User: The target is a RepB family plasmid replication initiator protein from Gammaproteobacteria.

Target sequence: MFNEHLPPLLYQLKQFIKYNLEHVKSFKNKYSMRVYEWLLKELTQRKTNKANVKISIDDFKFMLMLENNYHEYKLLNHWVLKPIAKDLNTYSNMNISIEKYGRPADSLVFQCELENQ

Starting minibinder: SEEKRRRYERDSRLIIASARELQRYFRAGRFTAEMRGLSEGAILGAMILQVMTSNSRLRRQLARQASALKAMLAQ

Predicted complex (target, then binder):
């Protein structure tokens, strides 16, 4: 029971996950994985490893279930955007930078690139 | 860079085959908690490899398997 047997193919999958995906478990901010998955989907749909992804702040907050939080950009940036960027840039294979758009800010531009190409 | 492309294709084939096997275990009622975790990892791996692999057939198979695993885990 202690050492449960995996079929050889699933053991290979386990090794792949451990070697290639382990460092995303180090994300410190709880929104980082959702943003990472979102940006991966955007890159897939555009068939590219590098893109500038624009999203309205309202849609971004809806995605993270933050409709009732961080009503000022500086609070959103301090508590959400900067920690996400730090996580992705430190612990993932994606490099990002986030720029606000609009006066007052109403949109975000995520400049992202998935490395190891 | 060509060596990395071959590695991505090999990894893509592993993900596709592994996803099929996970679904077989699920349908057979032999799906363990560890296999649930492996399925979550396979979904993330498939999302990454859809970006990284240059082979369009593998991209389509990765997308199909990622969707199938998500539907499986939602049950």
């Amino acid at each position: 029971m202690f050492n449960e047997h995996l079929p050889p193919l699933l053991y290979q999958l386990k090794q792949f996950i451990k070697y290639n995906l382990e460092h995303v478990k180090s994300f410190k901010n709880k929104y980082s994985m959702r943003v990472y998955e979102w940006l991966l989907k955007e890159l897939t749909q555009r068939k590219t490893n590098k893109a500038n992804v624009k999203i309205s702040i309202d849609d971004f907050k809806f995605m993270l279930m933050l409709e009732n939080n961080y009503h000022e950009y500086k609070l959103l940036n301090h508590w959400v955007l900067k920690p996400i960027a730090k996580d992705l840039n430190t612990y993932s294979n994606m490099n990002i930078s986030i720029e606000k758009y609009g006066r007052p800010a109403d949109s975000l531009v995520f400049q992202c690139e998935l490395e190891n190409q | 860079s060509e060596e990395k492309r071959r590695r991505y294709e090999r990894d893509s084939r592993l993900i596709i085959a592994s996803a099929r096997e996970l679904q077989r275990y699920f349908r057979a009622g032999r799906f363990t908690a560890e296999m649930r975790g492996l399925s979550e990892g396979a979904i993330l791996g498939a999302m990454i490899l859809q970006v990284m692999t240059s082979n369009s057939r593998l991209r389509r198979q990765l997308a199909r398997q990622a969707s199938a695993l998500k539907a499986m885990l939602a049950q």

Advisor: Structures and binding changes alike are computed, not measured, and reflect how a prediction model judges each variant's interface.

User: The first round is D11→Q, in the binder's first helix. What happens?

Advisor: The modelled interface is essentially unchanged. Aspartate and glutamine both rest against target F16, so this contact seems not to need a negative charge. The starting design remains the parent sequence, the best so far, on which the next mutation is made.

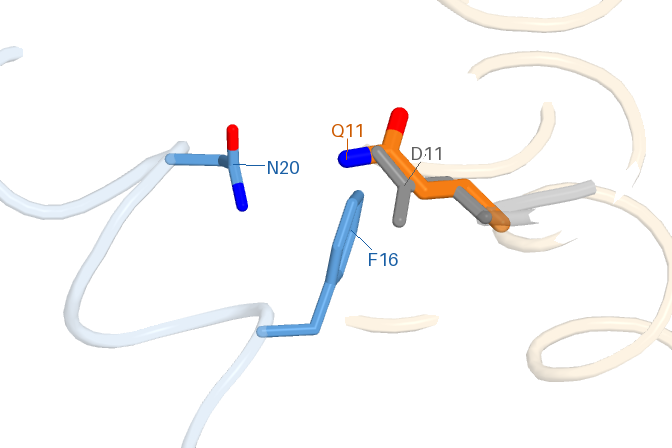
D11→Q beside target F16 and N20, with the old side chain gray, the new one orange and target residues blue. Here and below, any dashes link polar atoms that lie close in one sampled model; the discussion ignores those that don't recur across predictions.

User: What about M52→Q, in the second helix?

Advisor: This is a better predicted binder and becomes the parent sequence. Methionine lies against target L114 and N116, whereas glutamine only grazes those residues, N93 and E115. The lighter contact doesn't explain the gain, though an amide may suit these largely polar surroundings.

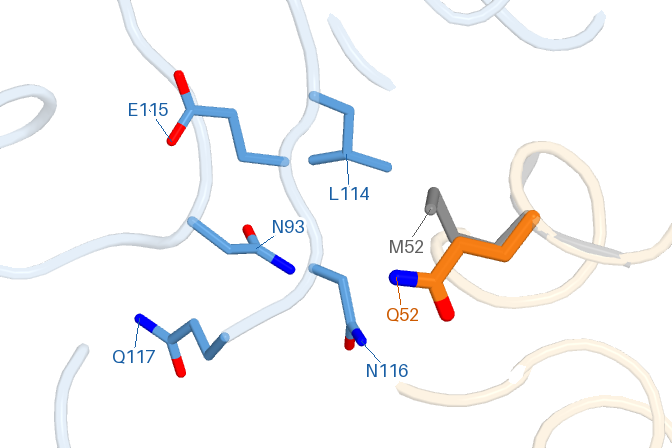
M52→Q near target N93, L114, E115, N116 and Q117.

User: And S18→A, in the first helix?

Advisor: It performs about the same in silico, so serine stays. Either small side chain meets target L13, which suggests that the hydroxyl contributes little.

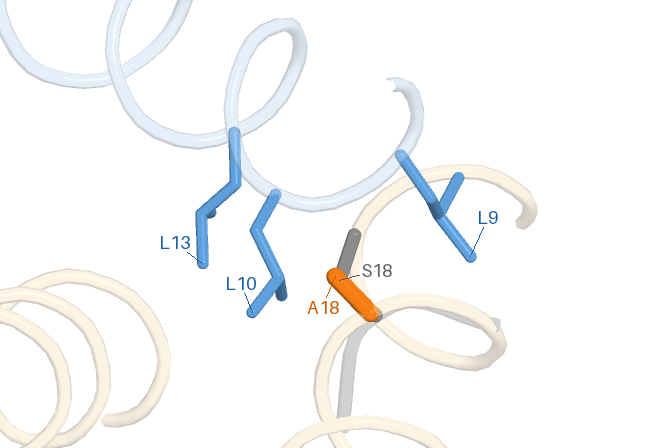
S18→A with target L9, L10 and L13.

User: How does A42→F fare in the second helix?

Advisor: It is predicted to destabilize the complex greatly and is dropped. Phenylalanine contacts target L13 just as alanine does, but other contacts shift. Binder L14 leaves target F16, binder L49 and I15 reach target F16 and L13 respectively, and binder K4 hydrogen-bonds to the backbone of target N116. The ring probably needs more room than this site offers, forcing the helices to settle differently.

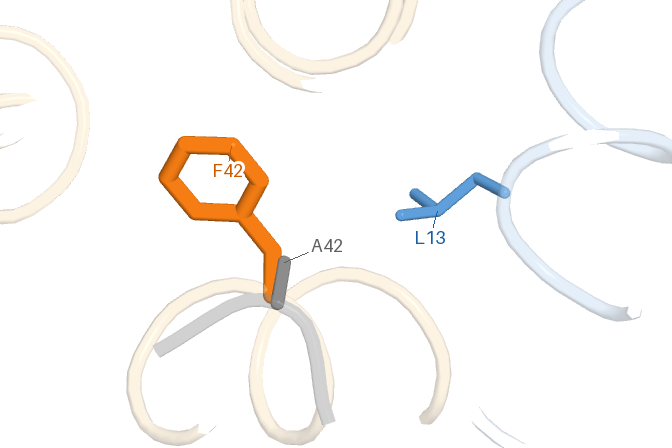
A42→F against target L13.

User: The next round combines K4→R, D11→Q and S54→G. What is the result?

Advisor: The modelled interface improves, and all three enter the parent sequence. In the first helix, R4 settles against target N116, which lysine only brushes, while Q11 stays on target F16. Position 54, in a loop, has no steady target contact before or after. Binder Y8 also gains a hydrogen bond to the backbone of target Q117, and binder L14 loses target F16. Arginine's broad guanidinium group may suit the target's polar tail, but its effect isn't isolated.

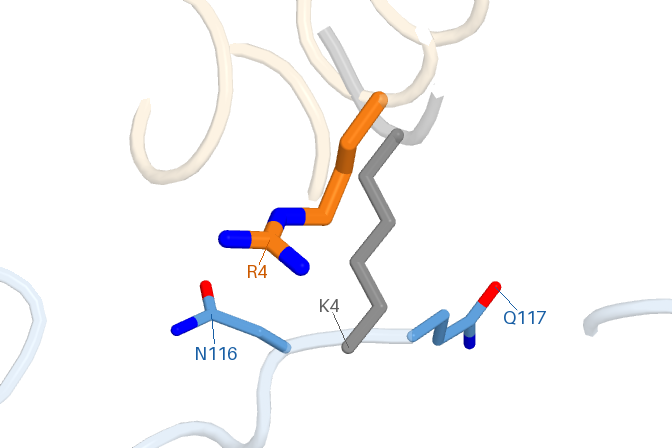
K4→R beside target N116 and Q117.

User: What do L14→Y, E21→D and L22→A do together?

Advisor: They give a far poorer predicted binder, and none is kept. In the parent sequence, these first-helix residues touch the target at Q12 (binder L14) and L10 (binder E21 and L22). The variant cannot be placed reliably, so its contacts are unknown. Shorter side chains might uncover target L10, but the bulkier tyrosine could also be responsible.

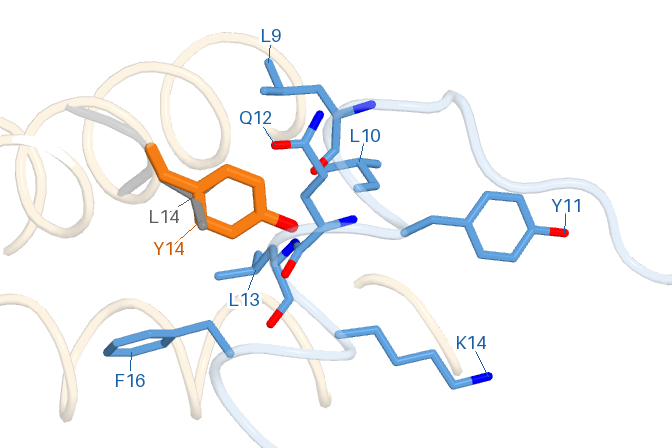
L14→Y, with the variant laid onto the earlier design's pose, near target L9, Q12, L13 and F16.

User: And Y8→H with L49→V and V51→S?

Advisor: This set underperforms badly in silico and is discarded. H8 lacks tyrosine's hydrogen bond to the backbone of target Q117, and position 49 skims target F16 either way. Binder V51, in the second helix, nestles among target L40, L43, T44, N49 and L114, whereas serine makes only glancing contact there. Losing that nonpolar filling is a plausible cost, though it can't be separated from the other mutations.

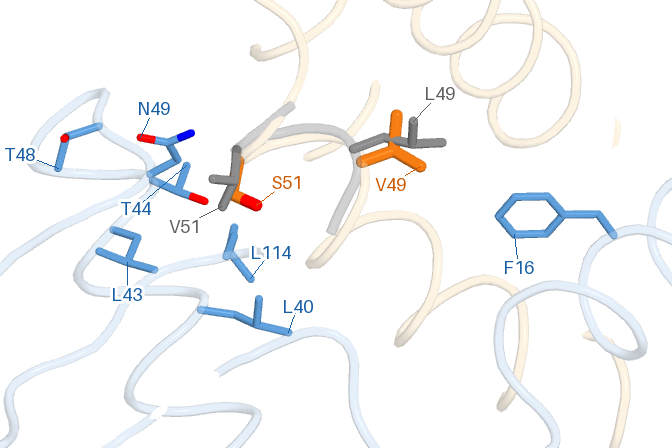
V51→S and L49→V with target F16, L40, L43, T44, N49 and L114.

User: What does S18→A do on the current parent sequence?

Advisor: Predicted binding again holds level, and S18 remains. Both residues still touch target L13, so the position appears to accept a small side chain with or without a hydroxyl.

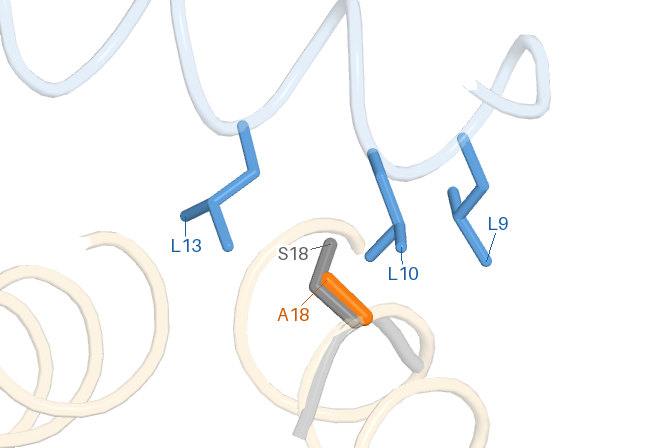
S18→A near target L9, L10 and L13.

User: How about Y25→W, L38→Y and G45→I?

Advisor: The modelled interface deteriorates sharply, so the parent sequence stands. W25, in the first helix, keeps target P7. In the second, Y38 keeps target L6 and K14, and I45 presses on target F16, I17 and L21, where glycine hardly makes contact. Binder M47 gains a backbone hydrogen bond to target T44, but binder E34, M47 and V51 lose packing against target L6, E37 and L40 respectively. All three mutations add bulk and may together disturb the fit.

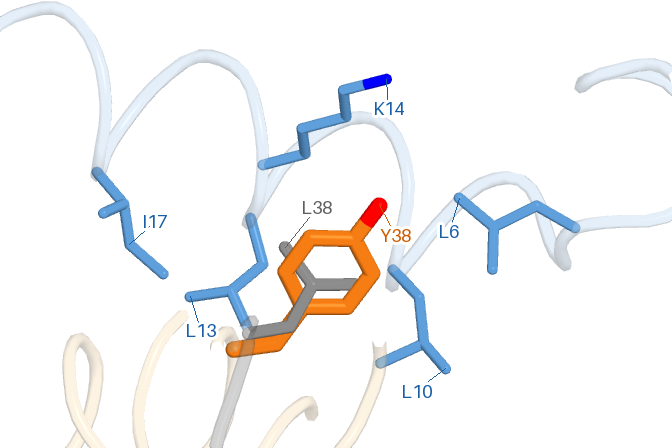
L38→Y among target L6, L10, L13, K14 and I17.

User: What comes of L14→Y, E34→D and V51→I?

Advisor: They are predicted to destabilize the complex severely and are not carried forward. In the parent sequence, L14 meets target Q12, V51 fills the pocket around target L43, and E34 touches target L6 and forms a salt bridge with target K14. The shorter aspartate might strain that bridge, but the variant has no dependable placement from which to assign a cause.

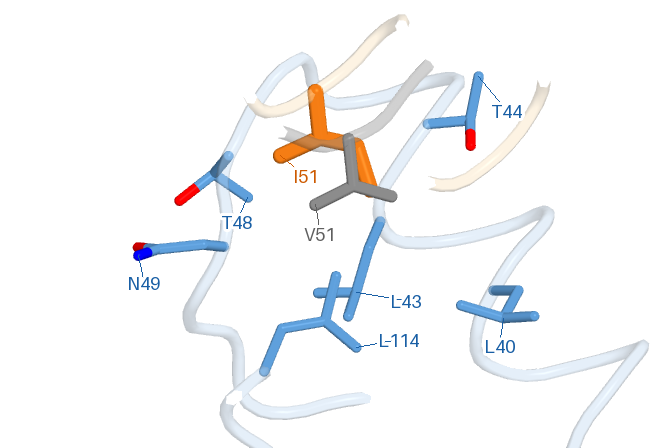
V51→I with target L40, L43, T44, T48, N49 and L114.

User: What about V51→R alone?

Advisor: It is a much poorer predicted binder, so valine stays. Arginine retains most of the pocket contacts and adds hydrogen bonds to target T44 and N49 and to the backbone of target L43 and T48. Elsewhere, binder L44 gains target V24 and M33, but binder R4 loses target N116 and binder Q50 loses target T44. The new hydrogen bonds probably cannot repay the cost of fitting a long, charged side chain into a compact, partly nonpolar site.

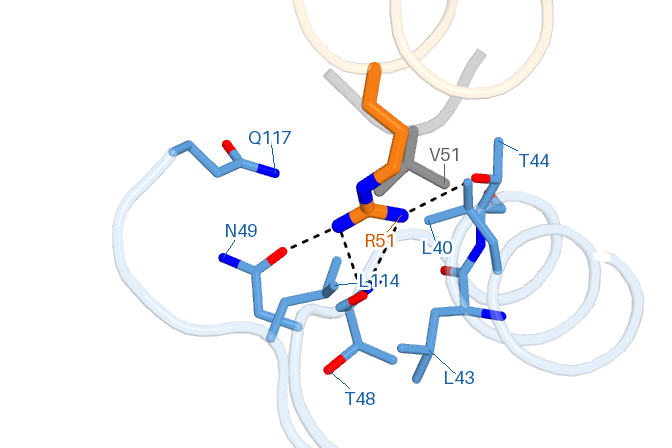
V51→R among target L40, L43, T44, T48, N49 and L114.

User: How does G41→M fare in the second helix?

Advisor: It outperforms the parent sequence in silico and is carried forward. Glycine scarcely reaches target I17 and L21, while methionine lies against both and against target K25. Binder L14 also regains target F16, and binder L44 gives up target L21. A flexible, nonpolar side chain appears to fill space left open over a hydrophobic patch, and methionine generally favors a helix more than glycine does.

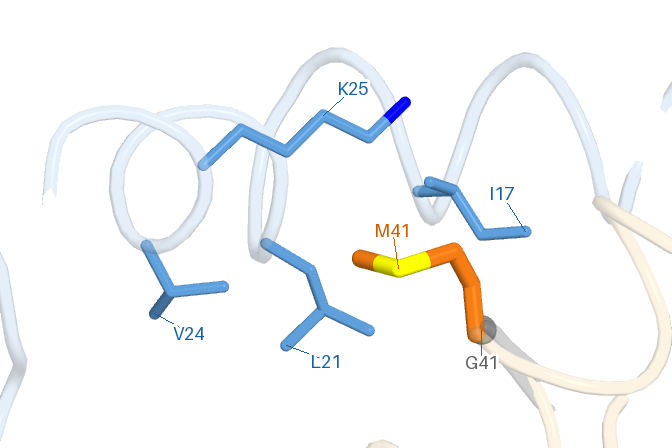
G41→M against target I17, L21, V24 and K25.

User: And M41→E at that same position?

Advisor: The modelled interface deteriorates greatly, and methionine is retained. Glutamate still touches target I17 and K25 and forms a salt bridge with the lysine, but loses target L21. Binder R4 and L38 pick up target Q117 and L13 respectively. Covering the nonpolar patch seems to matter more than pairing with the charge beside it.

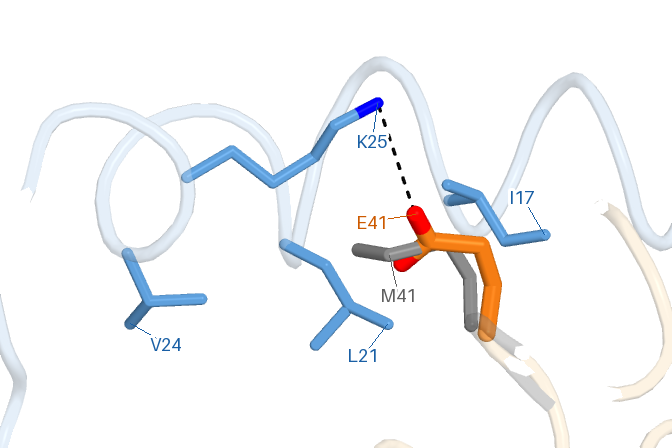
M41→E with target I17, L21, V24 and K25.

User: What happens with M35→Q, M47→I and Q52→K, all in the second helix?

Advisor: The variant underperforms by a wide margin in silico and is set aside. Q35 keeps target L10, but puts a polar amide against a leucine. I47 holds target E37 and L40 and adds target K41, while K52 trades glutamine's contact with target L114 for a hydrogen bond to the backbone of target E115. Binder K70 also comes close to target K41. Repulsion between these lysines or the polarity at position 35 could contribute, though neither is tested alone.

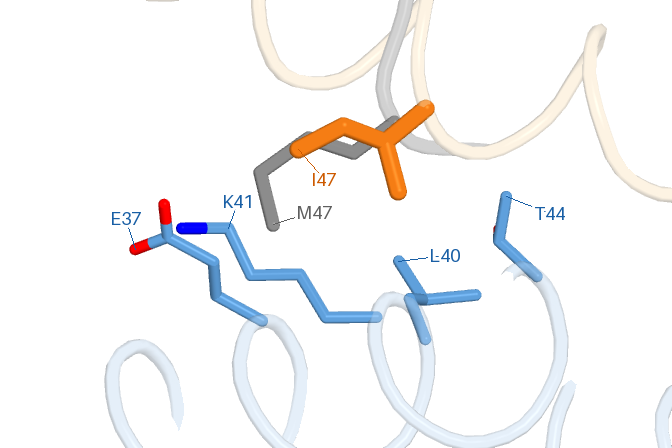
M47→I beside target E37, L40, K41 and T44.

User: And S1→Q, M41→P and V51→I?

Advisor: The result is a far poorer predicted binder, leaving the parent sequence unchanged. Position 1, at the binder's tip, has no lasting target contact either way, and I51 keeps valine's partners. P41 holds target I17 but loses target L21 and K25, although binder M35 gains target P7 and binder L38 gains target L13 and I17. Proline may distort the second helix because it cannot donate a backbone hydrogen bond, but this round doesn't single it out.

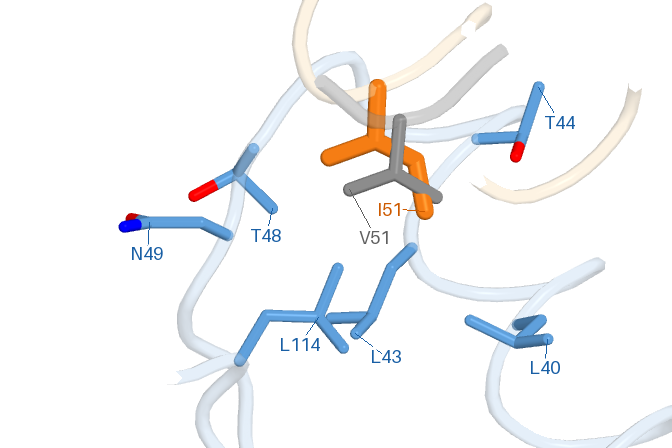
V51→I near target L40, L43, T44, T48, N49 and L114.

User: What does L14→H do?

Advisor: It is predicted to destabilize the complex, so leucine stays. Leucine spans target Q12 and F16. Histidine keeps target Q12, adds target L9 and L13, and hydrogen-bonds to the backbone of that L9, but leaves target F16. Nonpolar contact with the aromatic ring may be worth more than these additions.

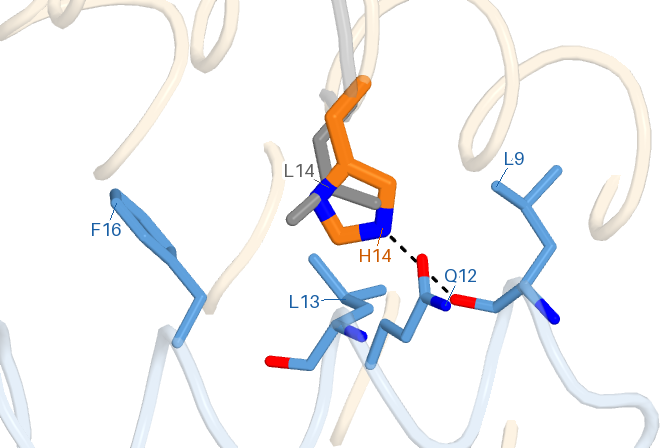
L14→H among target L9, Q12, L13 and F16.

User: How about L14→F, A17→S and I48→F?

Advisor: They underperform heavily in silico, and none is adopted. In the parent sequence, L14 sits on target Q12 and F16, A17 on target L9, and I48 on target Y36 and L40. The variant's position on the target is too uncertain to read contacts from. Crowding by the rings, or a hydroxyl against target L9, is only a possible explanation.

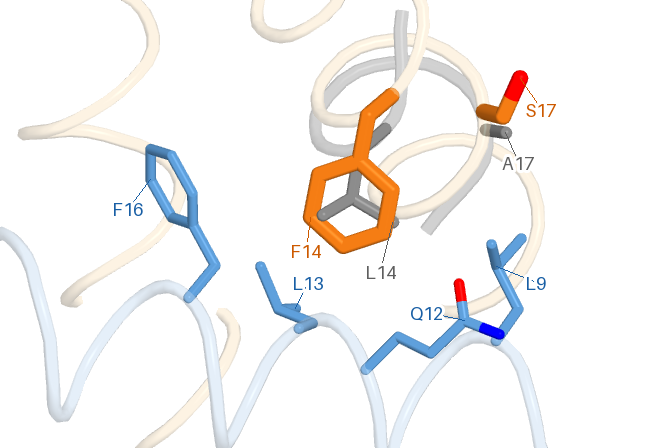
L14→F and A17→S with target L9, Q12, L13 and F16.

User: And V51→I by itself?

Advisor: The modelled interface deteriorates steeply, and valine is kept. Both side chains contact target L43, T44, N49 and L114, while binder M47 loses target E37 and gains a backbone hydrogen bond to target T44. These small shifts hardly explain so large a drop, though the pocket may be too snug for an extra carbon. This mutation could therefore account for much of the loss in the earlier combinations containing it.

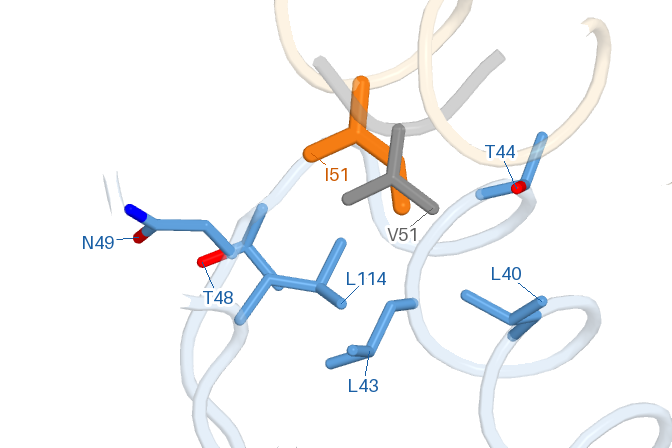
V51→I among target L40, L43, T44, T48, N49 and L114.

User: Which design is best overall, and what does this target want from a binder?

Advisor: The best carries K4→R, D11→Q, G41→M, M52→Q and S54→G. It is a far better predicted binder than the starting design, and its interface is modelled with confidence.

Final sequence: SEERRRRYERQSRLIIASARELQRYFRAGRFTAEMRGLSEMAILGAMILQVQTGNSRLRRQLARQASALKAMLAQ

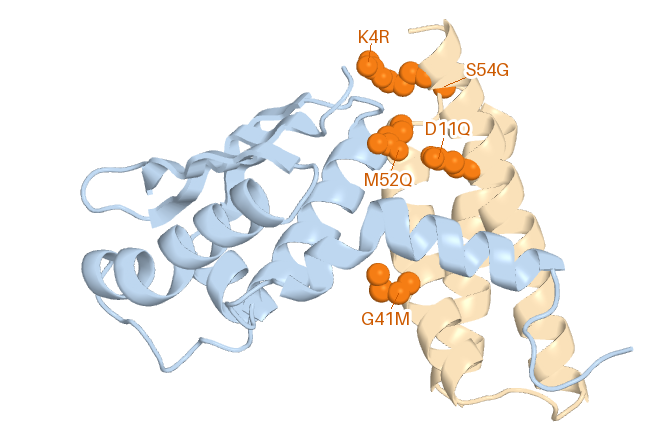
The whole final complex, with the target pale blue, the binder pale orange and side chains that differ from the start as orange spheres.

The predictions favor a mostly nonpolar face built from two helices. On the binder's first helix, L14 and I15 cover target F16, while A17, L22 and Y25 meet target L9, L10 and P7 respectively. On the second, M35 and L38 cover target L10 and L6, and L44, M47 and I48 lie along the target helix bearing Y36 and L40. Several of these are never varied alone, so their individual importance is uncertain.

The clearest predicted preferences in the binder are for flexible, nonpolar methionine at 41, small alanine at 42, compact valine at 51 and leucine over histidine at 14. Polar residues fit around this core: glutamine is favored over methionine at 52, R4 meets target N116, and E34 pairs with target K14. Position 11 accepts aspartate or glutamine, and position 18 serine or alanine.

The predictions disfavor a large ring at 42, larger side chains at 51 and a negative charge at 41. At binder positions 14, 41 and 51, they favor a well-fitting nonpolar side chain even over replacements that add hydrogen bonds or a salt bridge.